# Nanobody mutations at a strand and helix of a FecR C-terminal domain

The binder covered a patch of the target where an exposed β-strand lies beside an α-helix, with hydrophobic side chains between them and charged ones around the rim. The target was a FecR C-terminal domain-containing protein from Bacteroidota (the sequence may be just one domain), and the binder was a 114-residue nanobody. All structures here are computed models, and the binding outcomes are predictions drawn from them, not measurements.

Target sequence: MPEPMALPTGQPQTLVFDHTPVVAVFKKLEAAYGIVINYDVDLLTGCELTAEFGSESLFEKLDLICRATESHYEVIDAQIVIYSKGCR

Starting nanobody: QVQLQESGGGLVQAGGSLRLSCAASGSNIANLIAGWYRQAPGKQREFVAISKNSMKVYAGSVKGRFTISRDNAKNTVYLQMNSLEPEDTAVYYCNVLKGGIDYWGQGTQVTVSA

Predicted structure:
């Protein structure tokens, strides 16, 4: 049985972000799902999102995030690699 | 294959509200990524809001003022825009992603006067 120790604010199935830098969004996903996400910090600096995610899979969440930031991702060597054109 | 028809744009004073609608035909969009983009004069088209199922993502500049929603029985996506500001003036486009292809409406003009 998965550990139900999700903190009240850290449950992996529900993630809410308000005016959150996308780098911080990726860090939350890394923590919530126990994964590594690799990206170019300089390209993503200044990208912000407001988002409501429920029990959708990690990859469904990534699809929306990448779409909102004109990015795409690939899974390489058990890591998620983000390719982006950057925000302003 | 997917046709999108936006409506609800117009001229409104700052602080006002508008509700944009995007009626889809040719395909059921209930489980597809759908949303709204906008293009102001002299700027690149920018993301405003998208949704899939229960997930919603908003651009930072519009959160708290704009709400995306859907009526799947009507195959329609909405954008409720409150507390409008002159900077929100743009052509608003509906977008649906199906089978790797982006479908766009023709756009509806929103003009916010001071």
């Amino acid at each position: 049985m998965p550990e139900p120790m999700a903190l009240p604010t850290g449950q992996p199935q529900t993630l809410v972000f308000d005016h959150t830098p996308v780098v911080a969004v990726f860090k939350k996903l890394e923590a919530a799902y126990g994964i590594v996400i690799n990206y170019d910090v300089d390209l993503l600096t200044g990208c912000e999102l407001t988002a409501e995610f429920g029990s959708e899979s990690l990859f469904e969440k990534l699809d929306l995030i990448c779409r909102a930031t004109e990015s795409h991702y690939e899974v390489i060597d058990a890591q998620i690699v983000i390719y982006s054109k950057g925000c302003r | 294959q997917v046709q999108l028809q936006e409506s609800g744009g117009g001229l409104v004073q700052a602080g006002g509200s508008l509700r944009l609608s995007c009626a889809a035909s040719g395909s059921n969009i209930a489980n597809l990524i759908a949303g709204w983009y906008r293009q102001a004069p002299g700027k690149q088209r920018e993301f405003v809001a998208i949704s899939k199922n229960s997930m919603k993502v908003y651009a930072g500049s519009v959160k708290g003022r704009f709400t995306i929603s859907r009526d799947n029985a009507k195959n329609t996506v909405y954008l409720q825009m409150n507390s409008l500001e002159p900077e929100d003036t743009a052509v608003y486009y509906c977008n649906v992603l199906k089978g790797g292809i982006d479908y766009w409406g023709q756009g509806t003009q929103v003009t916010v006067s001071a």

Residues are numbered sequentially along each chain, not by an antibody scheme. Mutations always refer to the binder, and "the parent" is the best design at the time.

In the starting model, the binder's CDR2 residues K56 and Y58 paired backbone to backbone with the target's strand at E52 and T50. Binder I50, M55 and V57 lay against the helix around target L64, while N95, L97 and D102 of CDR3 met target R67.

## K56E

The predicted outcome of K56E was a loss of affinity. This CDR2 position kept its backbone hydrogen bond to target E52, but the glutamate put a negative charge beside that acidic residue, where lysine had offered a positive one. Repulsion was the likely cause. Binder I50 also lost contact with target A68.

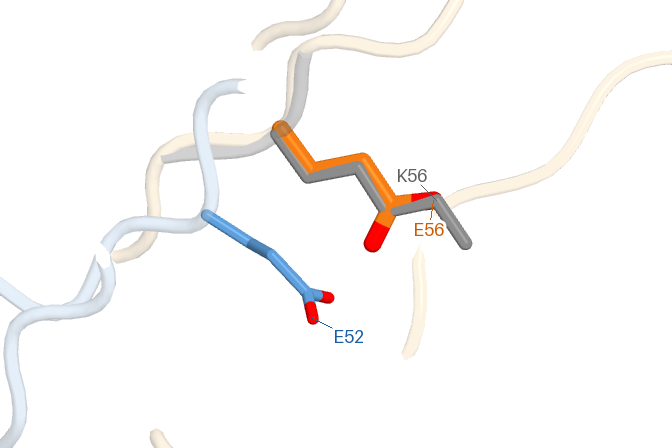
K56E beside target E52, with the old side chain in gray, the new one in orange and target residues in blue. Here and below, any dashes link polar atoms that lie close in one sampled model; a bond that most other predictions lack is treated as absent in the text.

## S54T and D102Y

The S54T/D102Y mutant was predicted to be a far weaker binder than the parent. S54 in CDR2 had hydrogen-bonded to target E56, and D102 in CDR3 had formed a salt bridge with target R67. The mutant could not be placed reliably on the target. Tyrosine cannot supply the salt bridge and threonine adds a branch, but their effects could not be separated.

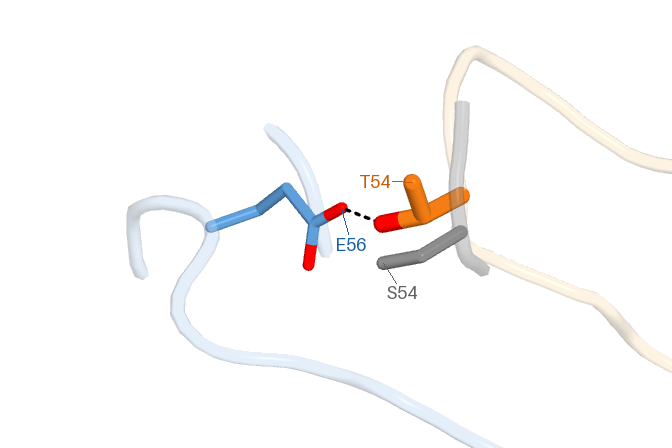
S54T with target E56.

## K52R and S54N

Together, K52R and S54N seemed to hurt predicted binding. In CDR2, K52 had rested on target L64, which the arginine only grazed. The asparagine lost the serine's hydrogen bond to target E56 and merely brushed E52 and E56. Both replacements were larger yet engaged less, suggesting a poorer fit for the loop.

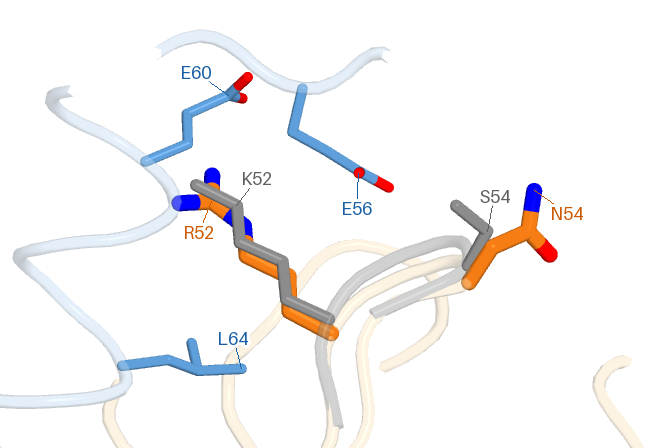
K52R and S54N with target E56, E60 and L64.

## I50L and D102E

The I50L/D102E mutant came out about level with the parent in the predictions and was not kept. Leucine in CDR2 covered target L64, R67 and A68 as isoleucine had. Glutamate preserved the salt bridge to target R67 and also lay against it, while binder L97 lost that contact. Conserving size at one site and charge at the other apparently sufficed.

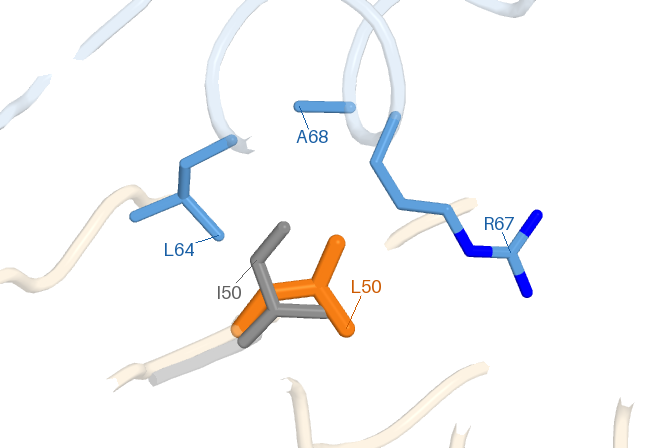
I50L with target L64, R67 and A68.

## S54N and V57F

With S54N and V57F, the nanobody was modelled as a much looser binder than the parent. S54 had bonded to target E56, and V57 had sat among target A51, F53 and L64. No dependable binding geometry emerged. Phenylalanine may have been too bulky for the space between strand and helix, although S54N could have shared the blame.

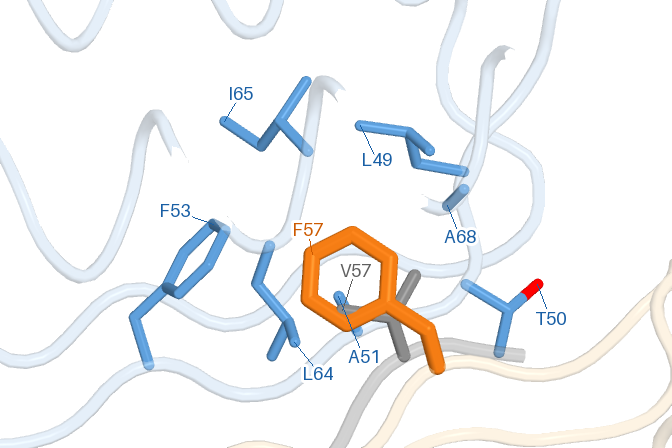
V57F with surrounding target residues, including A51, F53 and L64.

## V57I and L97E

The V57I/L97E mutant was expected to bind more tightly than the parent, and both mutations were carried forward. Isoleucine kept the valine's contacts with target A51, F53 and L64 and reached I65 and A68 too, plausibly filling the hydrophobic pocket better. In CDR3, glutamate lay against target R67 as leucine had, adding a complementary charge though no salt bridge. Either mutation could have supplied the gain.

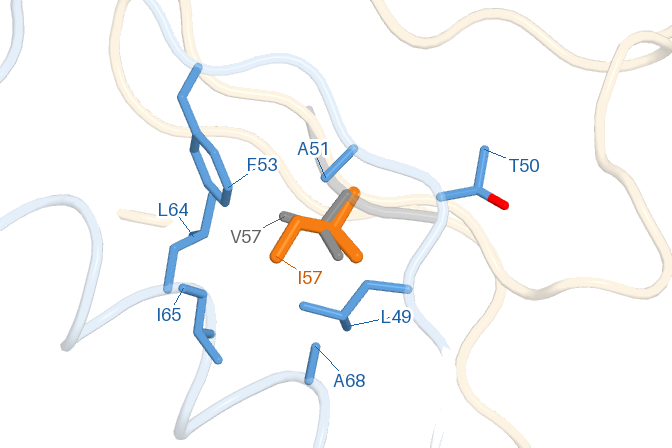
V57I with surrounding target residues, including A51, F53, L64, I65 and A68.

## I50Y and Y58M

For I50Y with Y58M, the prediction was reduced affinity. Tyrosine at 50 stayed on target L64 and R67 and hydrogen-bonded to the latter, but gave up A68. Methionine at 58 retained the backbone bond to target T50 and packed against it. Binder I57 traded target F53 for L49, and framework K63 left target T50, hinting that the new side chains had shifted the fit.

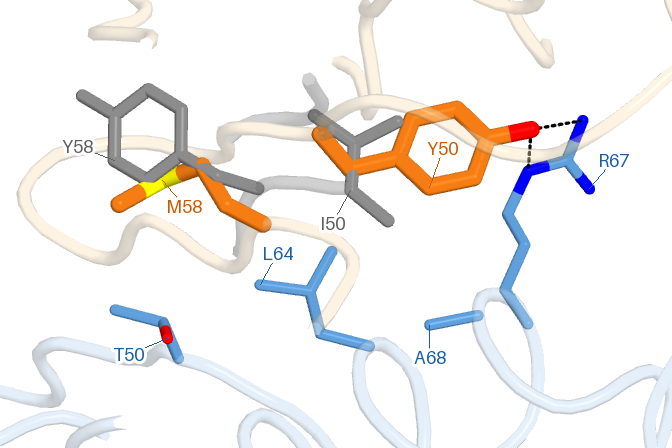
I50Y and Y58M with target T50, L64, R67 and A68.

## I33W and K56M

The I33W/K56M variant was a far weaker predicted binder than the parent. In CDR1, isoleucine had touched target L64, and tryptophan spread to D63 and R67 as well. Methionine kept the backbone bond to target E52 but removed the neighboring positive charge. Binder Y37 gained a hydrogen bond to the backbone of target R67 and I57 reached target L49, while I50 lost target A68. Indole bulk or the missing charge may have mattered, but the contacts did not explain so large a drop.

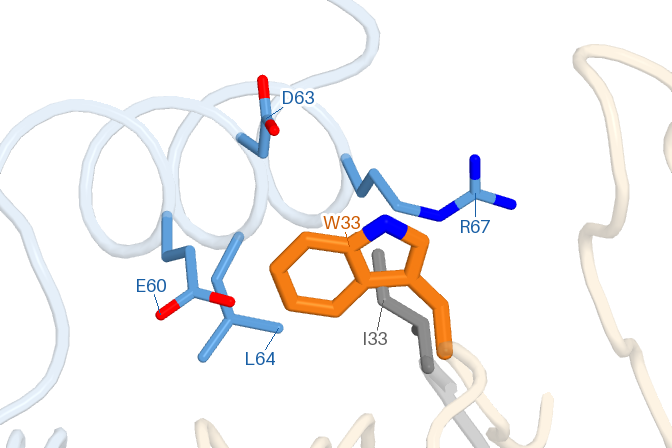
I33W with target E60, D63, L64 and R67.

## I57L and Y58V

The I57L/Y58V change appeared to hurt predicted binding badly. Leucine kept all of the isoleucine's partners and added target L49, and valine maintained the backbone bond to target T50 while packing on it. Binder K52 picked up target L64, and I50 lost target A68. These modest shifts left the loss unexplained. Leucine is less suited to a strand than isoleucine, but removing the tyrosine ring could equally have been responsible.

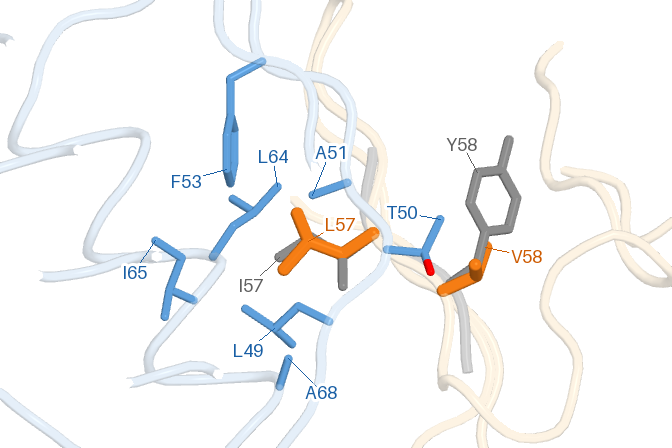
I57L and Y58V with surrounding target residues, including L49, T50, A51, F53 and L64.

## L32D and K98R

The L32D/K98R mutant came out ahead of the parent in the predictions and replaced it. Neither position, in CDR1 and CDR3 respectively, touched the target consistently before or after. Elsewhere, binder M55 gained a backbone hydrogen bond to target E56, I57 reached target L49, and K63 met target D18. Any benefit was presumably indirect, perhaps through loop conformation.

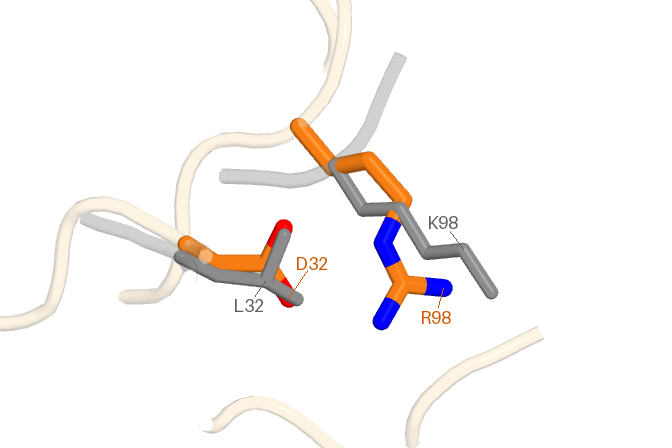
L32D and K98R, with no target residue close enough to be drawn.

## I50F

I50F gave a looser modelled binder than the parent. Phenylalanine contacted the same target residues as isoleucine, L64, R67 and A68, but binder I57 lost target F53. The same contact had disappeared in the mutant carrying I50Y, suggesting that a ring at 50 disturbed the adjacent pocket.

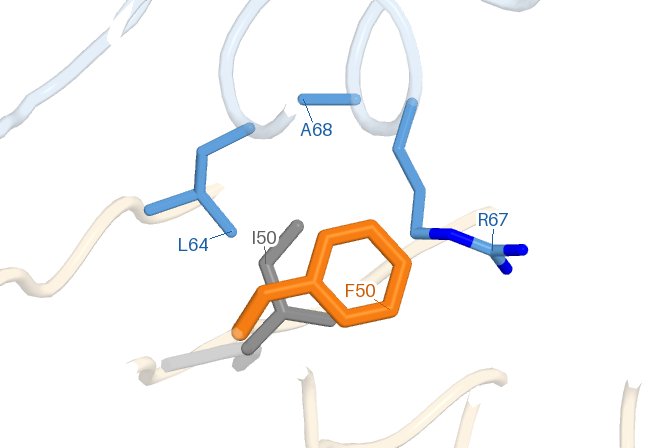
I50F with target L64, R67 and A68.

## M55L and E97D

The M55L/E97D mutant was expected to bind less tightly than the parent. Leucine retained target F53, E56, E60 and K61 but lost the methionine's contact with L64 and its backbone bond to E56. Aspartate stayed against target R67 and formed a salt bridge that glutamate had not. The shorter reach at 55 may have outweighed that new pairing.

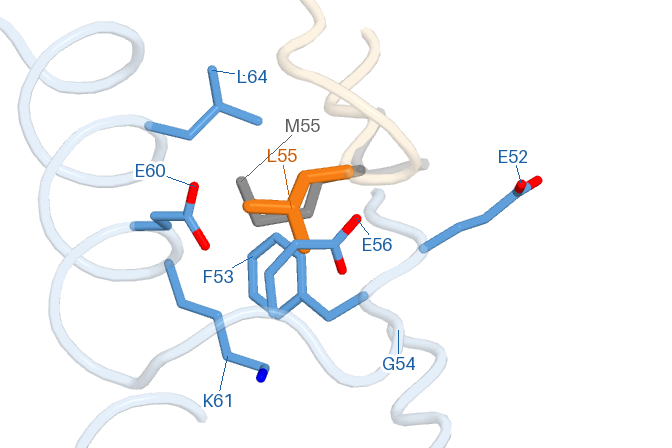
M55L with surrounding target residues, including F53, E56, E60, K61 and L64.

## M55I

M55I brought a large predicted loss of affinity. Isoleucine kept all of the methionine's partners, including the backbone bond to target E56. Binder K52 gained a salt bridge to target E60 and contact with L64, while I57 lost target A68 and K63 lost target D18. The contacts alone did not account for the drop. Considering M55L too, the site probably suited a flexible, unbranched chain.

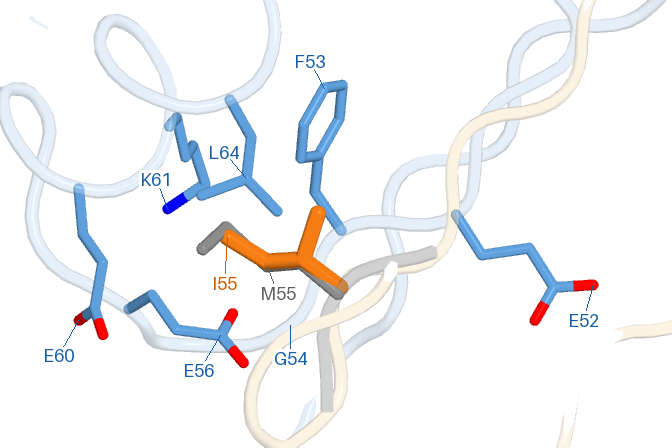
M55I with surrounding target residues, including F53, E56, E60, K61 and L64.

## N53Y

The N53Y variant was a stronger predicted binder than the parent, and the mutation was kept. Asparagine at this CDR2 position had lain against target E56, whereas tyrosine spanned both E56 and E60. Binder K52 also formed a salt bridge with target E60, though K63 left target D18. The ring likely helped by covering more of this acidic rim.

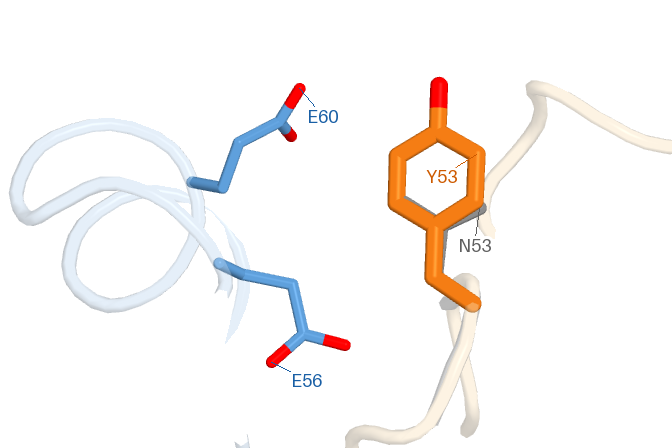
N53Y with target E56 and E60.

## N28S and S51T

N28S with S51T seemed to do essentially nothing to predicted binding, and the parent stayed. Position 28 in CDR1 had no lasting target contact as either residue. At 51 in CDR2, serine and threonine alike only skimmed target L64, so neither mutation had much interface to alter.

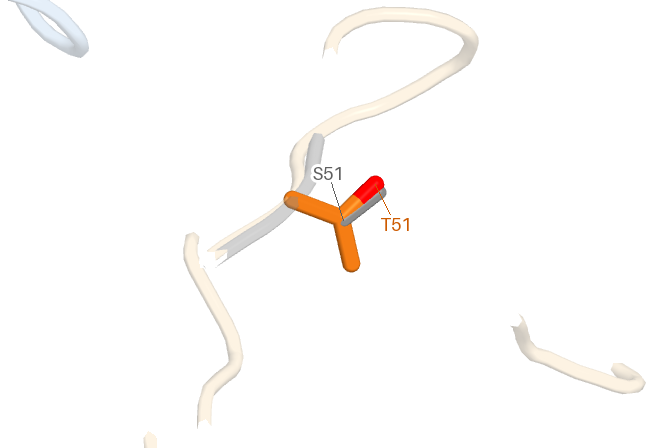
S51T, with no target residue close enough to be drawn.

## I50V and D102A

The I50V/D102A mutant fell behind the parent in the predictions. The smaller valine held target L64 but no longer reached R67 or A68, and alanine gave up the aspartate's salt bridge to target R67. Binder E97 took over that bridge, F47 met target A68 and I33 met target D63. These adjustments apparently fell short of compensating.

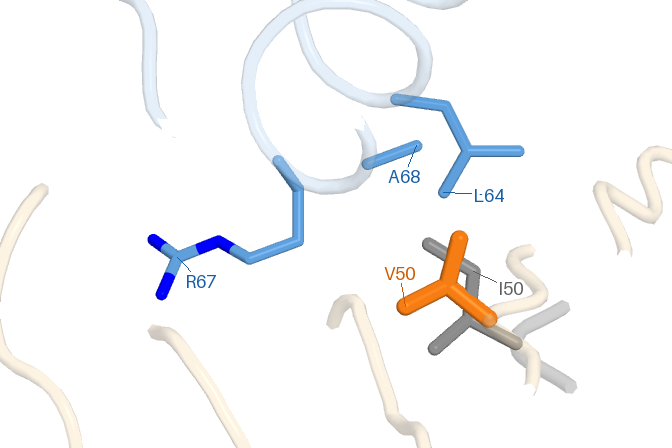
I50V with target L64, R67 and A68.

## S51T and I101V

The S51T/I101V mutant was modelled as about as tight a binder as the parent and was not adopted. Threonine again only skimmed target L64, as serine had, and position 101 in CDR3 made no regular target contact with either side chain. Conservative swaps at the margins appeared to be tolerated.

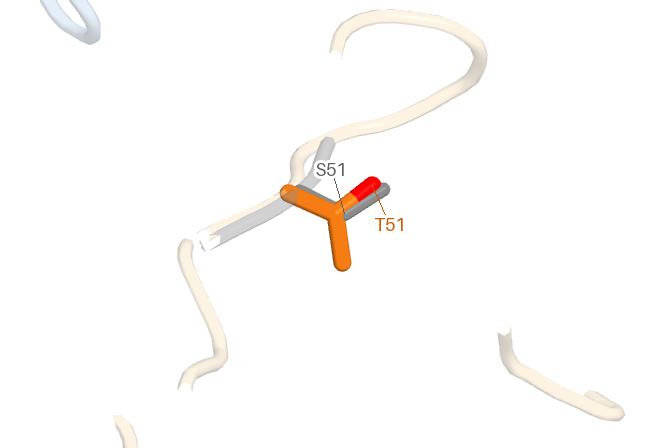
S51T, shown without target residues because none lay close enough.

## The resulting design

The best design overall carried L32D, N53Y, V57I, L97E and K98R. It was predicted to bind far better than the starting nanobody, and its interface was modelled with confidence.

Final nanobody: QVQLQESGGGLVQAGGSLRLSCAASGSNIANDIAGWYRQAPGKQREFVAISKYSMKIYAGSVKGRFTISRDNAKNTVYLQMNSLEPEDTAVYYCNVERGGIDYWGQGTQVTVSA

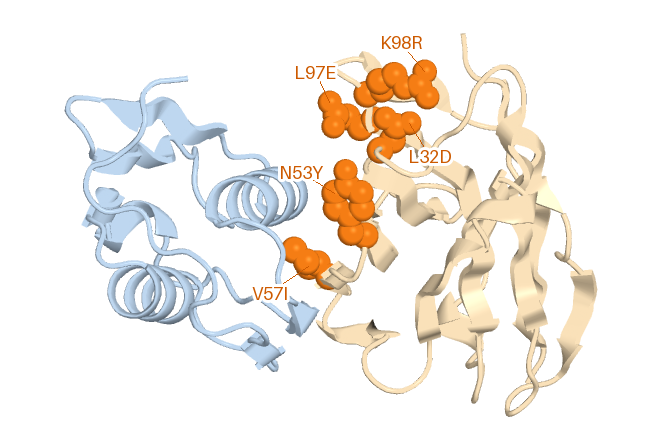
The whole final complex, with the target in pale blue, the binder in pale orange and the side chains that differ from the start as orange spheres.

## What this target wants from a binder

The predictions favored a CDR2 that paired with the target's strand through binder positions 56 and 58 and set well-fitted nonpolar side chains against the helix. Methionine was preferred at 55, isoleucine at 57 in the pocket by target F53 and L64, and isoleucine or leucine at 50.

Around that core, the favored binder placed K52, Y53 and S54 at the acidic rim of target E56 and E60, and K56 beside target E52. It surrounded target R67 with hydrogen bonds from Y37 and N95, an acid at 102, and E97 alongside.

The clearest things to avoid, each tested alone, were glutamate at 56, phenylalanine at 50 and isoleucine at 55. Paired mutations also cautioned against replacing S54 or Y58, enlarging I33, shrinking I50, putting leucine or phenylalanine at 57, or removing the acid at 102. Extra contacts did not by themselves bring better predicted binding, and side-chain shape and charge appeared to matter more.